# Fitting an antibody to ribosomal protein L17

A glutamate projects from a helix of the target, 50S ribosomal protein L17 from unclassified Candidatus Peregrinibacteria, and meets an arginine, a leucine and a tyrosine of the starting antibody Fv. Every structure and effect described here comes from computer prediction, with nothing measured in a laboratory.

Target sequence: MRHRNKVKKLGLRKDHRTALLRNLTTSLILHDKIRTTEARAKVVSARFGRLMNIVQKKEAREAIRMTPKYLSNTDASRKLLEVLKPKYADRQSGFTRITRIGLRDGDKATLVQIELI

Starting Fv: VH: EVQLVESGPALVKPTQTLTLTCSFSGFLIGDFDFIMSWIRQPPGKALEWLALINFDSSKDYITYSSSLKTRLTISKDTSKSQVVLTMTNMDPVDTATYYCARQLHFKTVKANFIYLWGRGTLVTVSS VL: QPVLTQPPSASGTPGQRVTISCSGSSSNIGAYSVSWYQQVPGTAPKLLIYGNSSRYSGVPDRFSGSKSATSASLAISGLQSEDEADYYCAAGDKSLPYAVVFGGGTKLTVL

Co-folded model of the target and the binder:
Amino acid sequence: MRHRNKVKKLGLRKDHRTALLRNLTTSLILHDKIRTTEARAKVVSARFGRLMNIVQKKEAREAIRMTPKYLSNTDASRKLLEVLKPKYADRQSGFTRITRIGLRDGDKATLVQIELI
Amino acid sequence: EVQLVESGPALVKPTQTLTLTCSFSGFLIGDFDFIMSWIRQPPGKALEWLALINFDSSKDYITYSSSLKTRLTISKDTSKSQVVLTMTNMDPVDTATYYCARQLHFKTVKANFIYLWGRGTLVTVSS
Amino acid sequence: QPVLTQPPSASGTPGQRVTISCSGSSSNIGAYSVSWYQQVPGTAPKLLIYGNSSRYSGVPDRFSGSKSATSASLAISGLQSEDEADYYCAAGDKSLPYAVVFGGGTKLTVL
Repeated sequence: MRHRNKVKKLGLRKDHRTALLRNLTTSLILHDKIRTTEARAKVVSARFGRLMNIVQKKEAREAIRMTPKYLSNTDASRKLLEVLKPKYADRQSGFTRITRIGLRDGDKATLVQIELI
Repeated sequence: EVQLVESGPALVKPTQTLTLTCSFSGFLIGDFDFIMSWIRQPPGKALEWLALINFDSSKDYITYSSSLKTRLTISKDTSKSQVVLTMTNMDPVDTATYYCARQLHFKTVKANFIYLWGRGTLVTVSS
Repeated sequence: QPVLTQPPSASGTPGQRVTISCSGSSSNIGAYSVSWYQQVPGTAPKLLIYGNSSRYSGVPDRFSGSKSATSASLAISGLQSEDEADYYCAAGDKSLPYAVVFGGGTKLTVL
């Protein structure tokens, strides 16, 4: 029943985007920098900013319970709370830097590096 | 503000067993796994890793320095927020500052590092 | 226990760039990321660099780290008198699960 995917694609598109954003945000935290398309990097940057603001405002136990919504890996959650939260304690925004690398060969999408400051 | 405080005797006689306690505070939750380590440093010499215990929610993992493993025992008391190291058959060459440390291990990216150190406690082994 | 190799000493003058090397093997630096620690005499070590090149909280950006194959390097640019300390590299090792193995340390003197 693959051709009935229009309704599933709309739902899967939303679920697919959520999973993609979780994975990219997880990778950013684990590696401190990643390469991706400019469009994805901007969304990941905003998503990381929201996540950081949540963990800065919440009690530690509540922050731990919220991280699975944003992250796909417990190592990333531990690094966020133990290392990154104290590092950015005096900051409310501007946690990342995006640097243009070039164009992807196939579709000419702008490739960037997004990194934690 | 997590704090790690080592406690134990300042002076130990040769052949005695050393017991060191690491008390940790300011750590609001034991809700996720972490590693506590012991490291020593003889006066004027390099850091030497001794032992660790990984507080995994399902079970604890313990690793000892291969050269000292027959003399070391590490344990925890989570109700007291403490980690205890014992070292048997002390010798004057074991004179050192002993540090408790909090460590992170990120398997996914093969990262393993110490991000918090106690102040250290000097243990002198002498007759 | 495996030990990483560092030069026993290094020196520089204020404002200069100094580097401290750290050599290991495929079982440690070749397999695990490198961390660096600063120890001011009479104090406990503190974390400077983790994950090869990431600065820990409160560490000035004149400290930088890098890794290539089984070697790592700590660089300090704009050297200052308060940078006079002992510096240790560390990494995981395949032979010691979860453990950190240290280098022998480098005493940095600011001339």

That glutamate is Glu82. Antibody residues are marked HC (heavy chain) or LC (light chain) and numbered sequentially along each chain; unmarked residues belong to the target. Each step mutates the template, the best design so far.

## The HC CDR3 loop and its neighbours

Step 1 combines HC p.Leu104His + HC p.Phe106Val + LC p.Tyr50Thr. The leucine lies against Glu82, the phenylalanine against Asp75 and Lys79, and the tyrosine against Lys79 and Val83. The result is a large predicted loss. The antibody cannot be placed reliably, perhaps because too much nonpolar surface disappears at once.

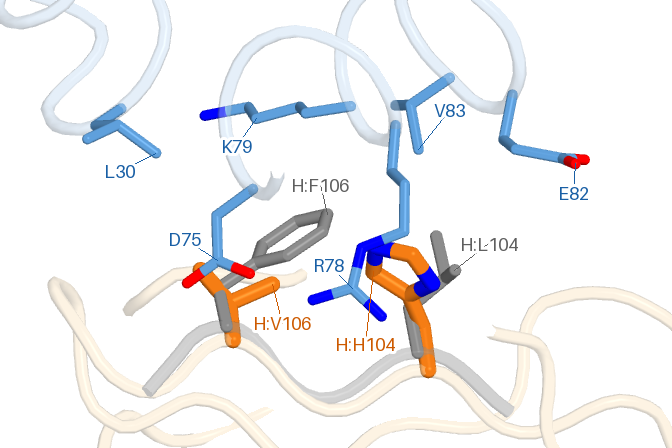
HC p.Leu104His + HC p.Phe106Val overlaid on the template pose, with old side chains gray, new ones orange, and target residues including Asp75, Lys79 and Glu82 blue. Here and below, any dashes link polar atoms that lie close in one sampled model; the discussion ignores those that don't recur across predictions.

Step 2, HC p.Leu104Phe + HC p.Phe113Pro + LC p.Tyr50Phe, alters the leucine on Glu82 and two rings touching Val83. It is predicted to destabilize the complex greatly. No dependable binding geometry emerges; proline may distort the loop, but its effect is not isolated.

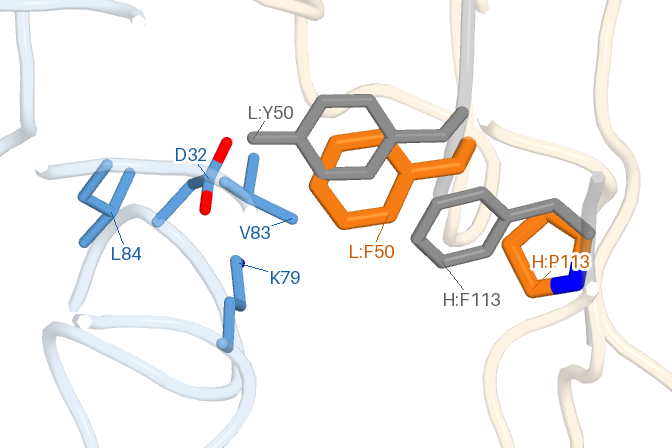
LC p.Tyr50Phe + HC p.Phe113Pro beside Asp32, Lys79 and Val83.

In step 3, HC p.Thr108Asp + HC p.Tyr115Asn replaces a threonine hydrogen-bonded to Asn73 and Asp75 and a tyrosine hydrogen-bonded to Glu82. A large predicted loss follows, with the pose uncertain. Asp75 plausibly repels the new carboxylate, and asparagine may be too small to cover Glu82.

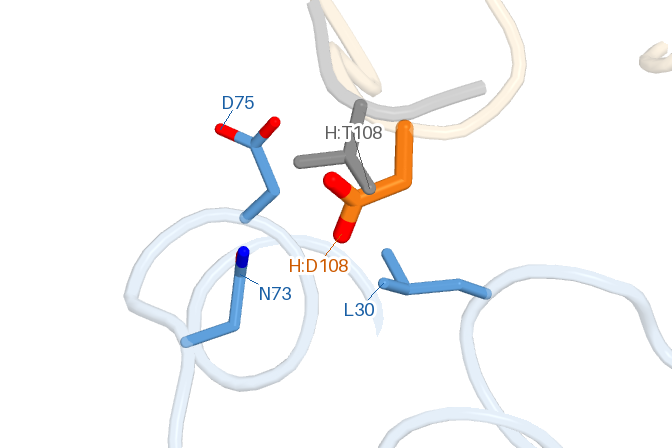
HC p.Thr108Asp overlaid on the template pose near Leu30, Asn73 and Asp75.

Step 4 makes HC p.His105Lys + LC p.Ser54Leu. The histidine has a backbone hydrogen bond with Arg78, and the serine bonds to Asp32. The pair is predicted to destabilize the complex. Lysine only grazes Asp75 and Arg78, leucine touches Asp32 without bonding, and HC-distant LC Arg55 loses its backbone bond to Lys87. The missing hydrogen bonds are a likely cause.

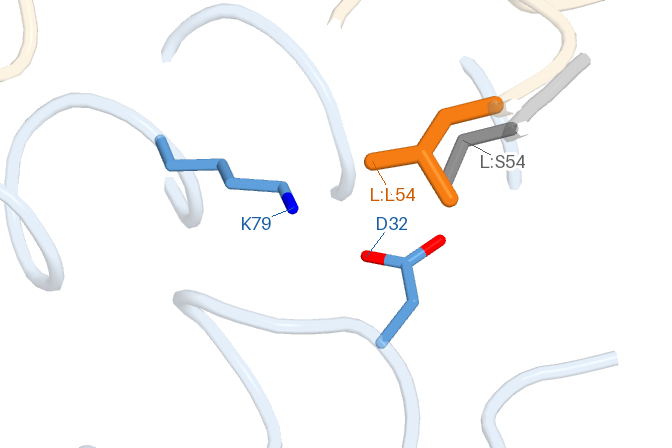
LC p.Ser54Leu with Asp32 and Lys79.

Step 5 introduces HC p.Ile35Gln + HC p.Phe106Ile, at an isoleucine with no steady target contact and the ring on Asp75 and Lys79. This brings a predicted gain and becomes the template. HC Ile106 keeps both partners and adds Leu30, while HC Gln35 brushes Arg78. HC Leu104 gains Arg78 and Lys79, and HC Tyr115 gains Val83, although HC Lys107 and HC Thr108 lose backbone bonds to Asp75. The loop seems to settle into better packing, but neither mutation can take sole credit.

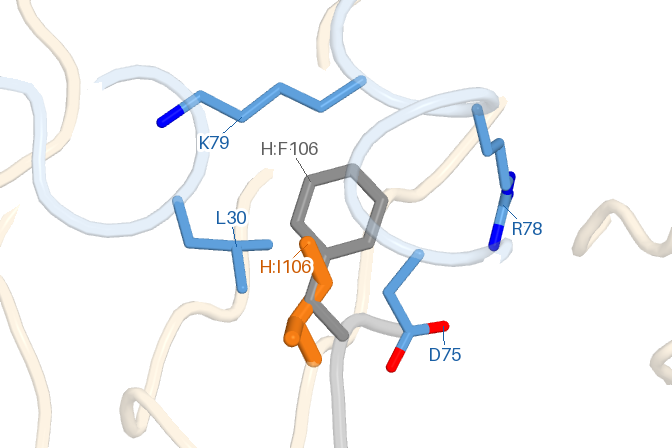
HC p.Phe106Ile among Leu30, Asp75, Arg78 and Lys79.

## The LC edge and the charged helix

Step 6 applies LC p.Tyr50Trp + LC p.Ser54Arg. In this template, the tyrosine touches Val83 and bonds to Lys87, while the serine skims Asp32. The predicted loss is large. No clear pose remains, possibly because the bulkier side chains crowd this edge.

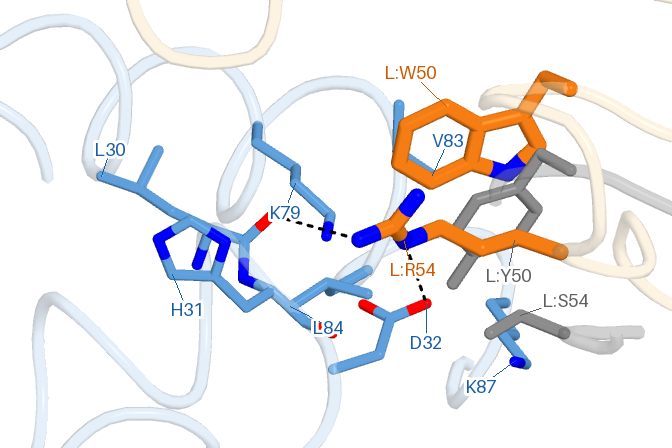
LC p.Tyr50Trp + LC p.Ser54Arg near Asp32, Val83 and Lys87.

Step 7, HC p.Ile106Tyr + LC p.Ser57Tyr, replaces the isoleucine on Leu30, Asp75 and Lys79, and a serine that touches Lys87 and bonds to the Pro86 backbone. It is predicted to destabilize the complex severely. Yet HC Tyr106 keeps the same partners, and LC Tyr57 lies against Pro86 and Lys87 while bonding to Asp90. Losing the Pro86 bond may contribute, but the contacts do not explain so large an effect.

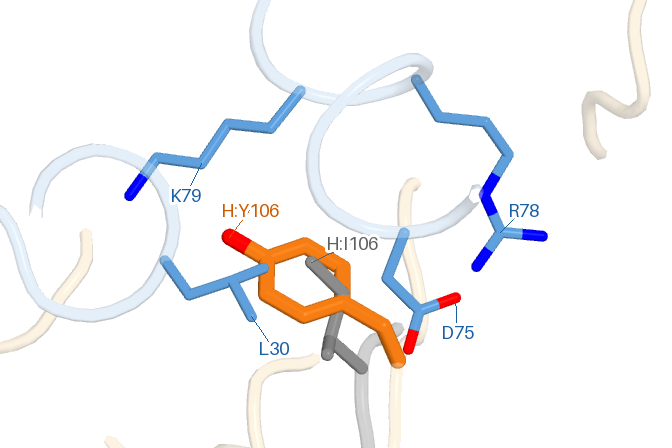
HC p.Ile106Tyr with Leu30, Asp75 and Lys79.

In step 8, HC p.Gln35Gly + HC p.Arg102Ile changes the glutamine near Arg78 and the arginine that forms a salt bridge with Glu82. The outcome is a large predicted loss, without a trustworthy pose. Removing the charge pair is the likeliest cause, though glycine may also loosen the antibody's structure.

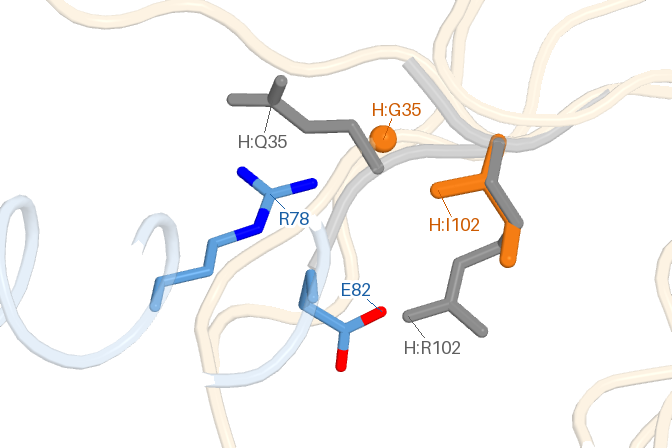
HC p.Arg102Ile + HC p.Gln35Gly overlaid on the template pose beside Arg78 and Glu82.

Step 9 pairs LC p.Tyr50His + LC p.Gly51Arg, at the tyrosine on Val83 and Lys87 and a glycine with no lasting contact. Strong destabilization is predicted, and the antibody's placement is unresolved. There may be no room for arginine where glycine sits.

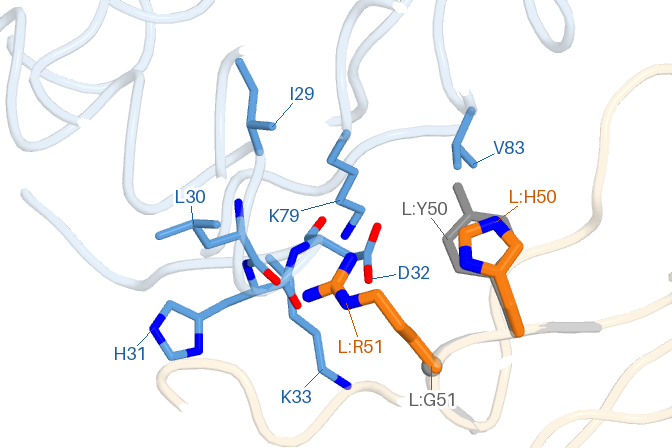
LC p.Tyr50His + LC p.Gly51Arg overlaid on the template pose near Asp32, Lys33, Lys79 and Val83.

## The surface from Arg78 to Val83

Step 10 makes HC p.Leu104Val + HC p.Ile106Val. The leucine rests on Arg78 and Lys79, the isoleucine on Leu30, Asp75 and Lys79. Predicted stability is about the same, so the template stays. HC Val104 touches Arg78 and Val83, and HC Val106 lets go of Leu30. HC Thr108 takes over that contact and the backbone bonds to Asp75 return, which may compensate.

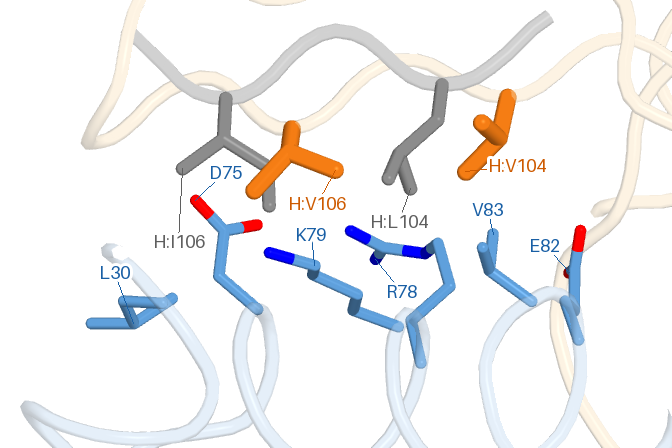
HC p.Ile106Val + HC p.Leu104Val along Asp75, Arg78, Lys79 and Val83.

Step 11, HC p.Phe113Met + LC p.Tyr50Leu, exchanges two rings on Val83, the tyrosine also bonded to Lys87. A large predicted loss results. Methionine makes no steady contact and leucine scarcely reaches Val83, suggesting that these aliphatic side chains cover the patch less well than rings.

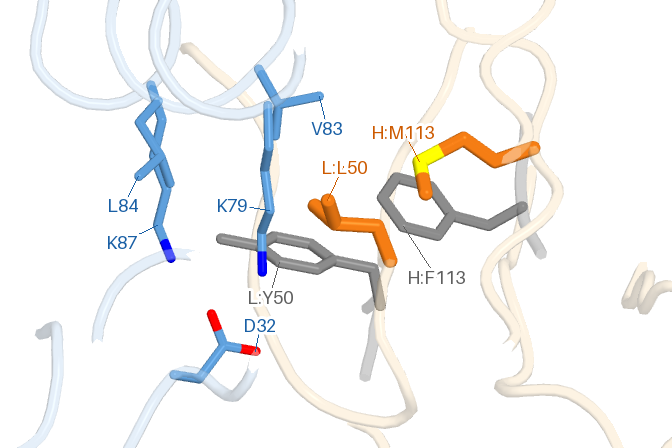
LC p.Tyr50Leu + HC p.Phe113Met around Lys79, Val83 and Lys87.

Step 12 combines HC p.Phe32Leu + HC p.Asp56Asn + HC p.Leu104Phe. The phenylalanine contacts Ile64, Arg78, Leu81 and Glu82, the aspartate has no regular partner, and the leucine contacts Arg78 and Lys79. The predicted effect is neutral, and the template is kept. HC Leu32 meets Ile64, Thr74, Ser77 and Arg78, while HC Phe104 adds Val83. HC Ile106 loses Leu30 and Lys79, so the packing changes may cancel.

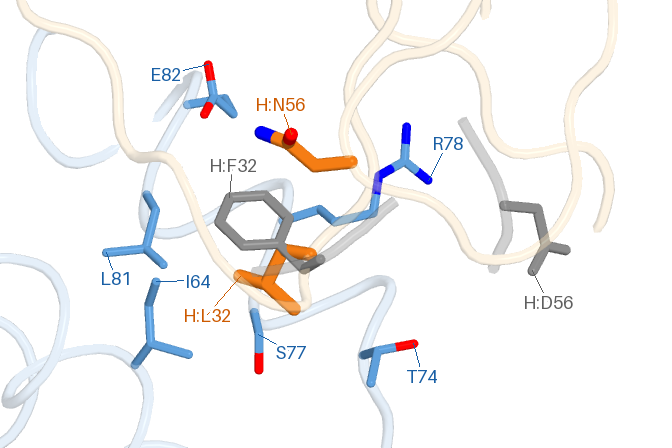
HC p.Phe32Leu + HC p.Asp56Asn with Ile64, Thr74, Arg78 and Leu81.

In step 13, HC p.Leu104Met + HC p.Tyr115Phe alters the same leucine and the tyrosine that bonds to Glu82 and touches Val83. The pair is predicted to stabilize the complex and is carried forward. Methionine spans Arg78, Lys79 and Glu82, and phenylalanine covers Glu82 and Val83 without the hydrogen bond. Packing against the carbon stems of these charged residues appears to matter more than the hydroxyl.

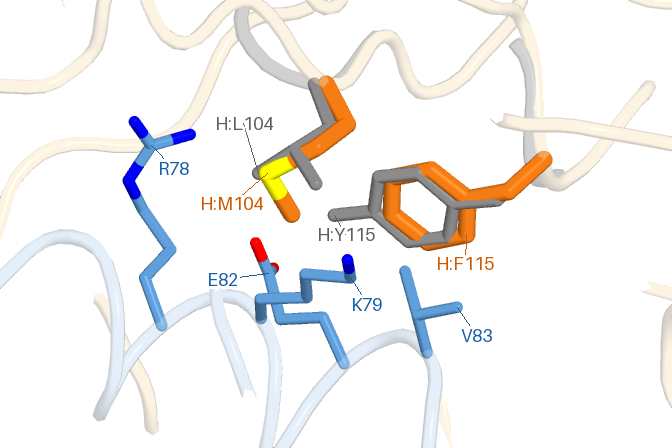
HC p.Leu104Met + HC p.Tyr115Phe against Arg78, Lys79, Glu82 and Val83.

## The flanks at Ile64 and Lys87

Step 14 introduces HC p.Asp31Gln + LC p.Tyr50His + LC p.Ala99Lys. The aspartate touches Ile64, the tyrosine contacts Val83 and Lys87, and the alanine has no steady partner. A predicted gain makes this the new template. HC Gln31 stays on Ile64, LC His50 lightly touches Asp32, Lys79 and Val83, and LC Lys99 makes no lasting contact. HC Phe32 gains Thr74, and HC Asp33 gains Arg78. Neutral glutamine may suit nonpolar Ile64 better, though the mutations are not separated. Tolerance of histidine here points toward LC Arg51 as the problem in step 9.

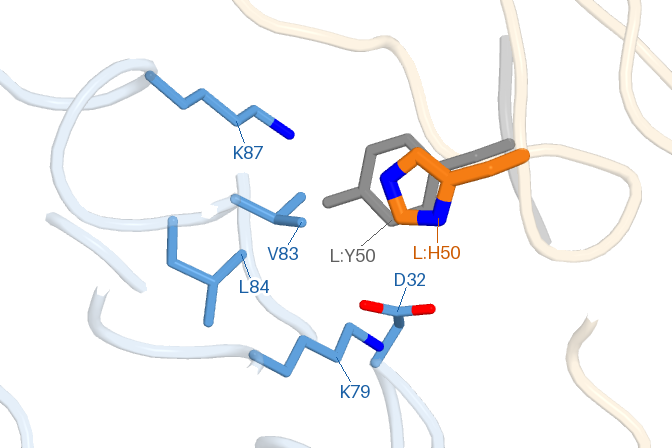
LC p.Tyr50His near Asp32, Lys79, Val83 and Lys87.

Step 15 makes HC p.Phe32Pro + LC p.Ser57Asp. The ring sits among Ile64, Thr74, Ser77, Arg78 and Leu81, and the serine bonds to the Pro86 backbone. The predicted loss is large, leaving no credible pose. Proline probably cannot fill the ring's space, and aspartate is poorly suited to replace a hydroxyl donor.

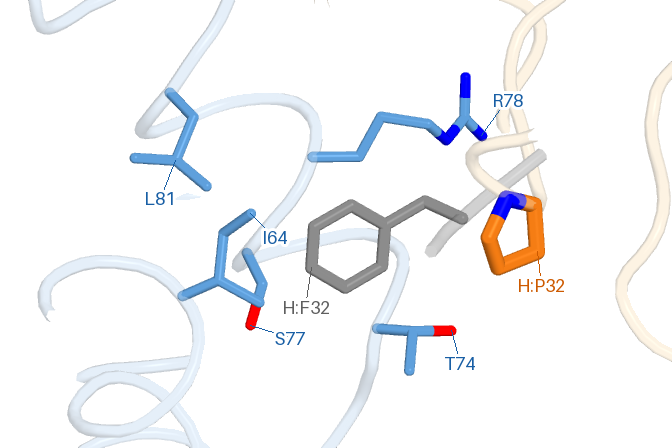
HC p.Phe32Pro overlaid on the template pose among Ile64, Thr74, Ser77, Arg78 and Leu81.

## The whole interface

The best design comes from step 14 and represents a large predicted gain over the start. It carries HC p.Asp31Gln + HC p.Ile35Gln + HC p.Leu104Met + HC p.Phe106Ile + HC p.Tyr115Phe + LC p.Tyr50His + LC p.Ala99Lys.

Final Fv: VH: EVQLVESGPALVKPTQTLTLTCSFSGFLIGQFDFQMSWIRQPPGKALEWLALINFDSSKDYITYSSSLKTRLTISKDTSKSQVVLTMTNMDPVDTATYYCARQMHIKTVKANFIFLWGRGTLVTVSS VL: QPVLTQPPSASGTPGQRVTISCSGSSSNIGAYSVSWYQQVPGTAPKLLIHGNSSRYSGVPDRFSGSKSATSASLAISGLQSEDEADYYCAAGDKSLPYKVVFGGGTKLTVL

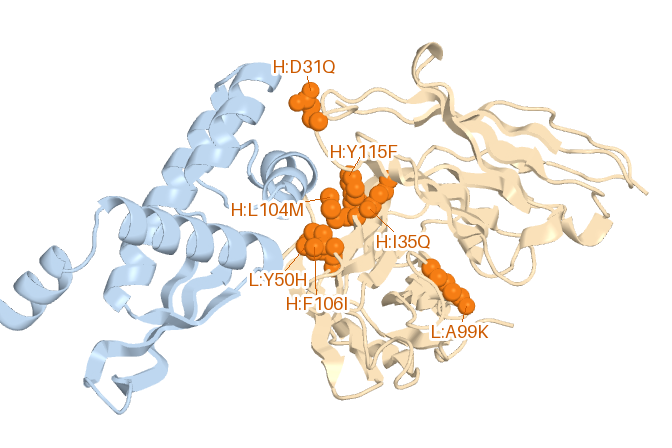
The final complex, with the target pale blue, the antibody pale orange and mutated side chains as orange spheres.

The predictions favor a salt bridge from HC Arg102 to Glu82, surrounded by nonpolar packing: flexible HC Met104 on Arg78, branched HC Ile106 between Leu30, Asp75 and Lys79, and aromatic HC Phe113 and HC Phe115 over Val83. On the flanks, they favor a hydrophobic side chain such as HC Phe32 beside Ile64, and small hydrogen-bonding residues, LC Ser54 and LC Ser57, facing Asp32 and Pro86.

They disfavor proline at the contacting loop positions tested, an acid in place of HC Thr108, removal of the salt bridge, and extra bulk along the LC edge. Because every step combines mutations, each of these preferences remains an inference.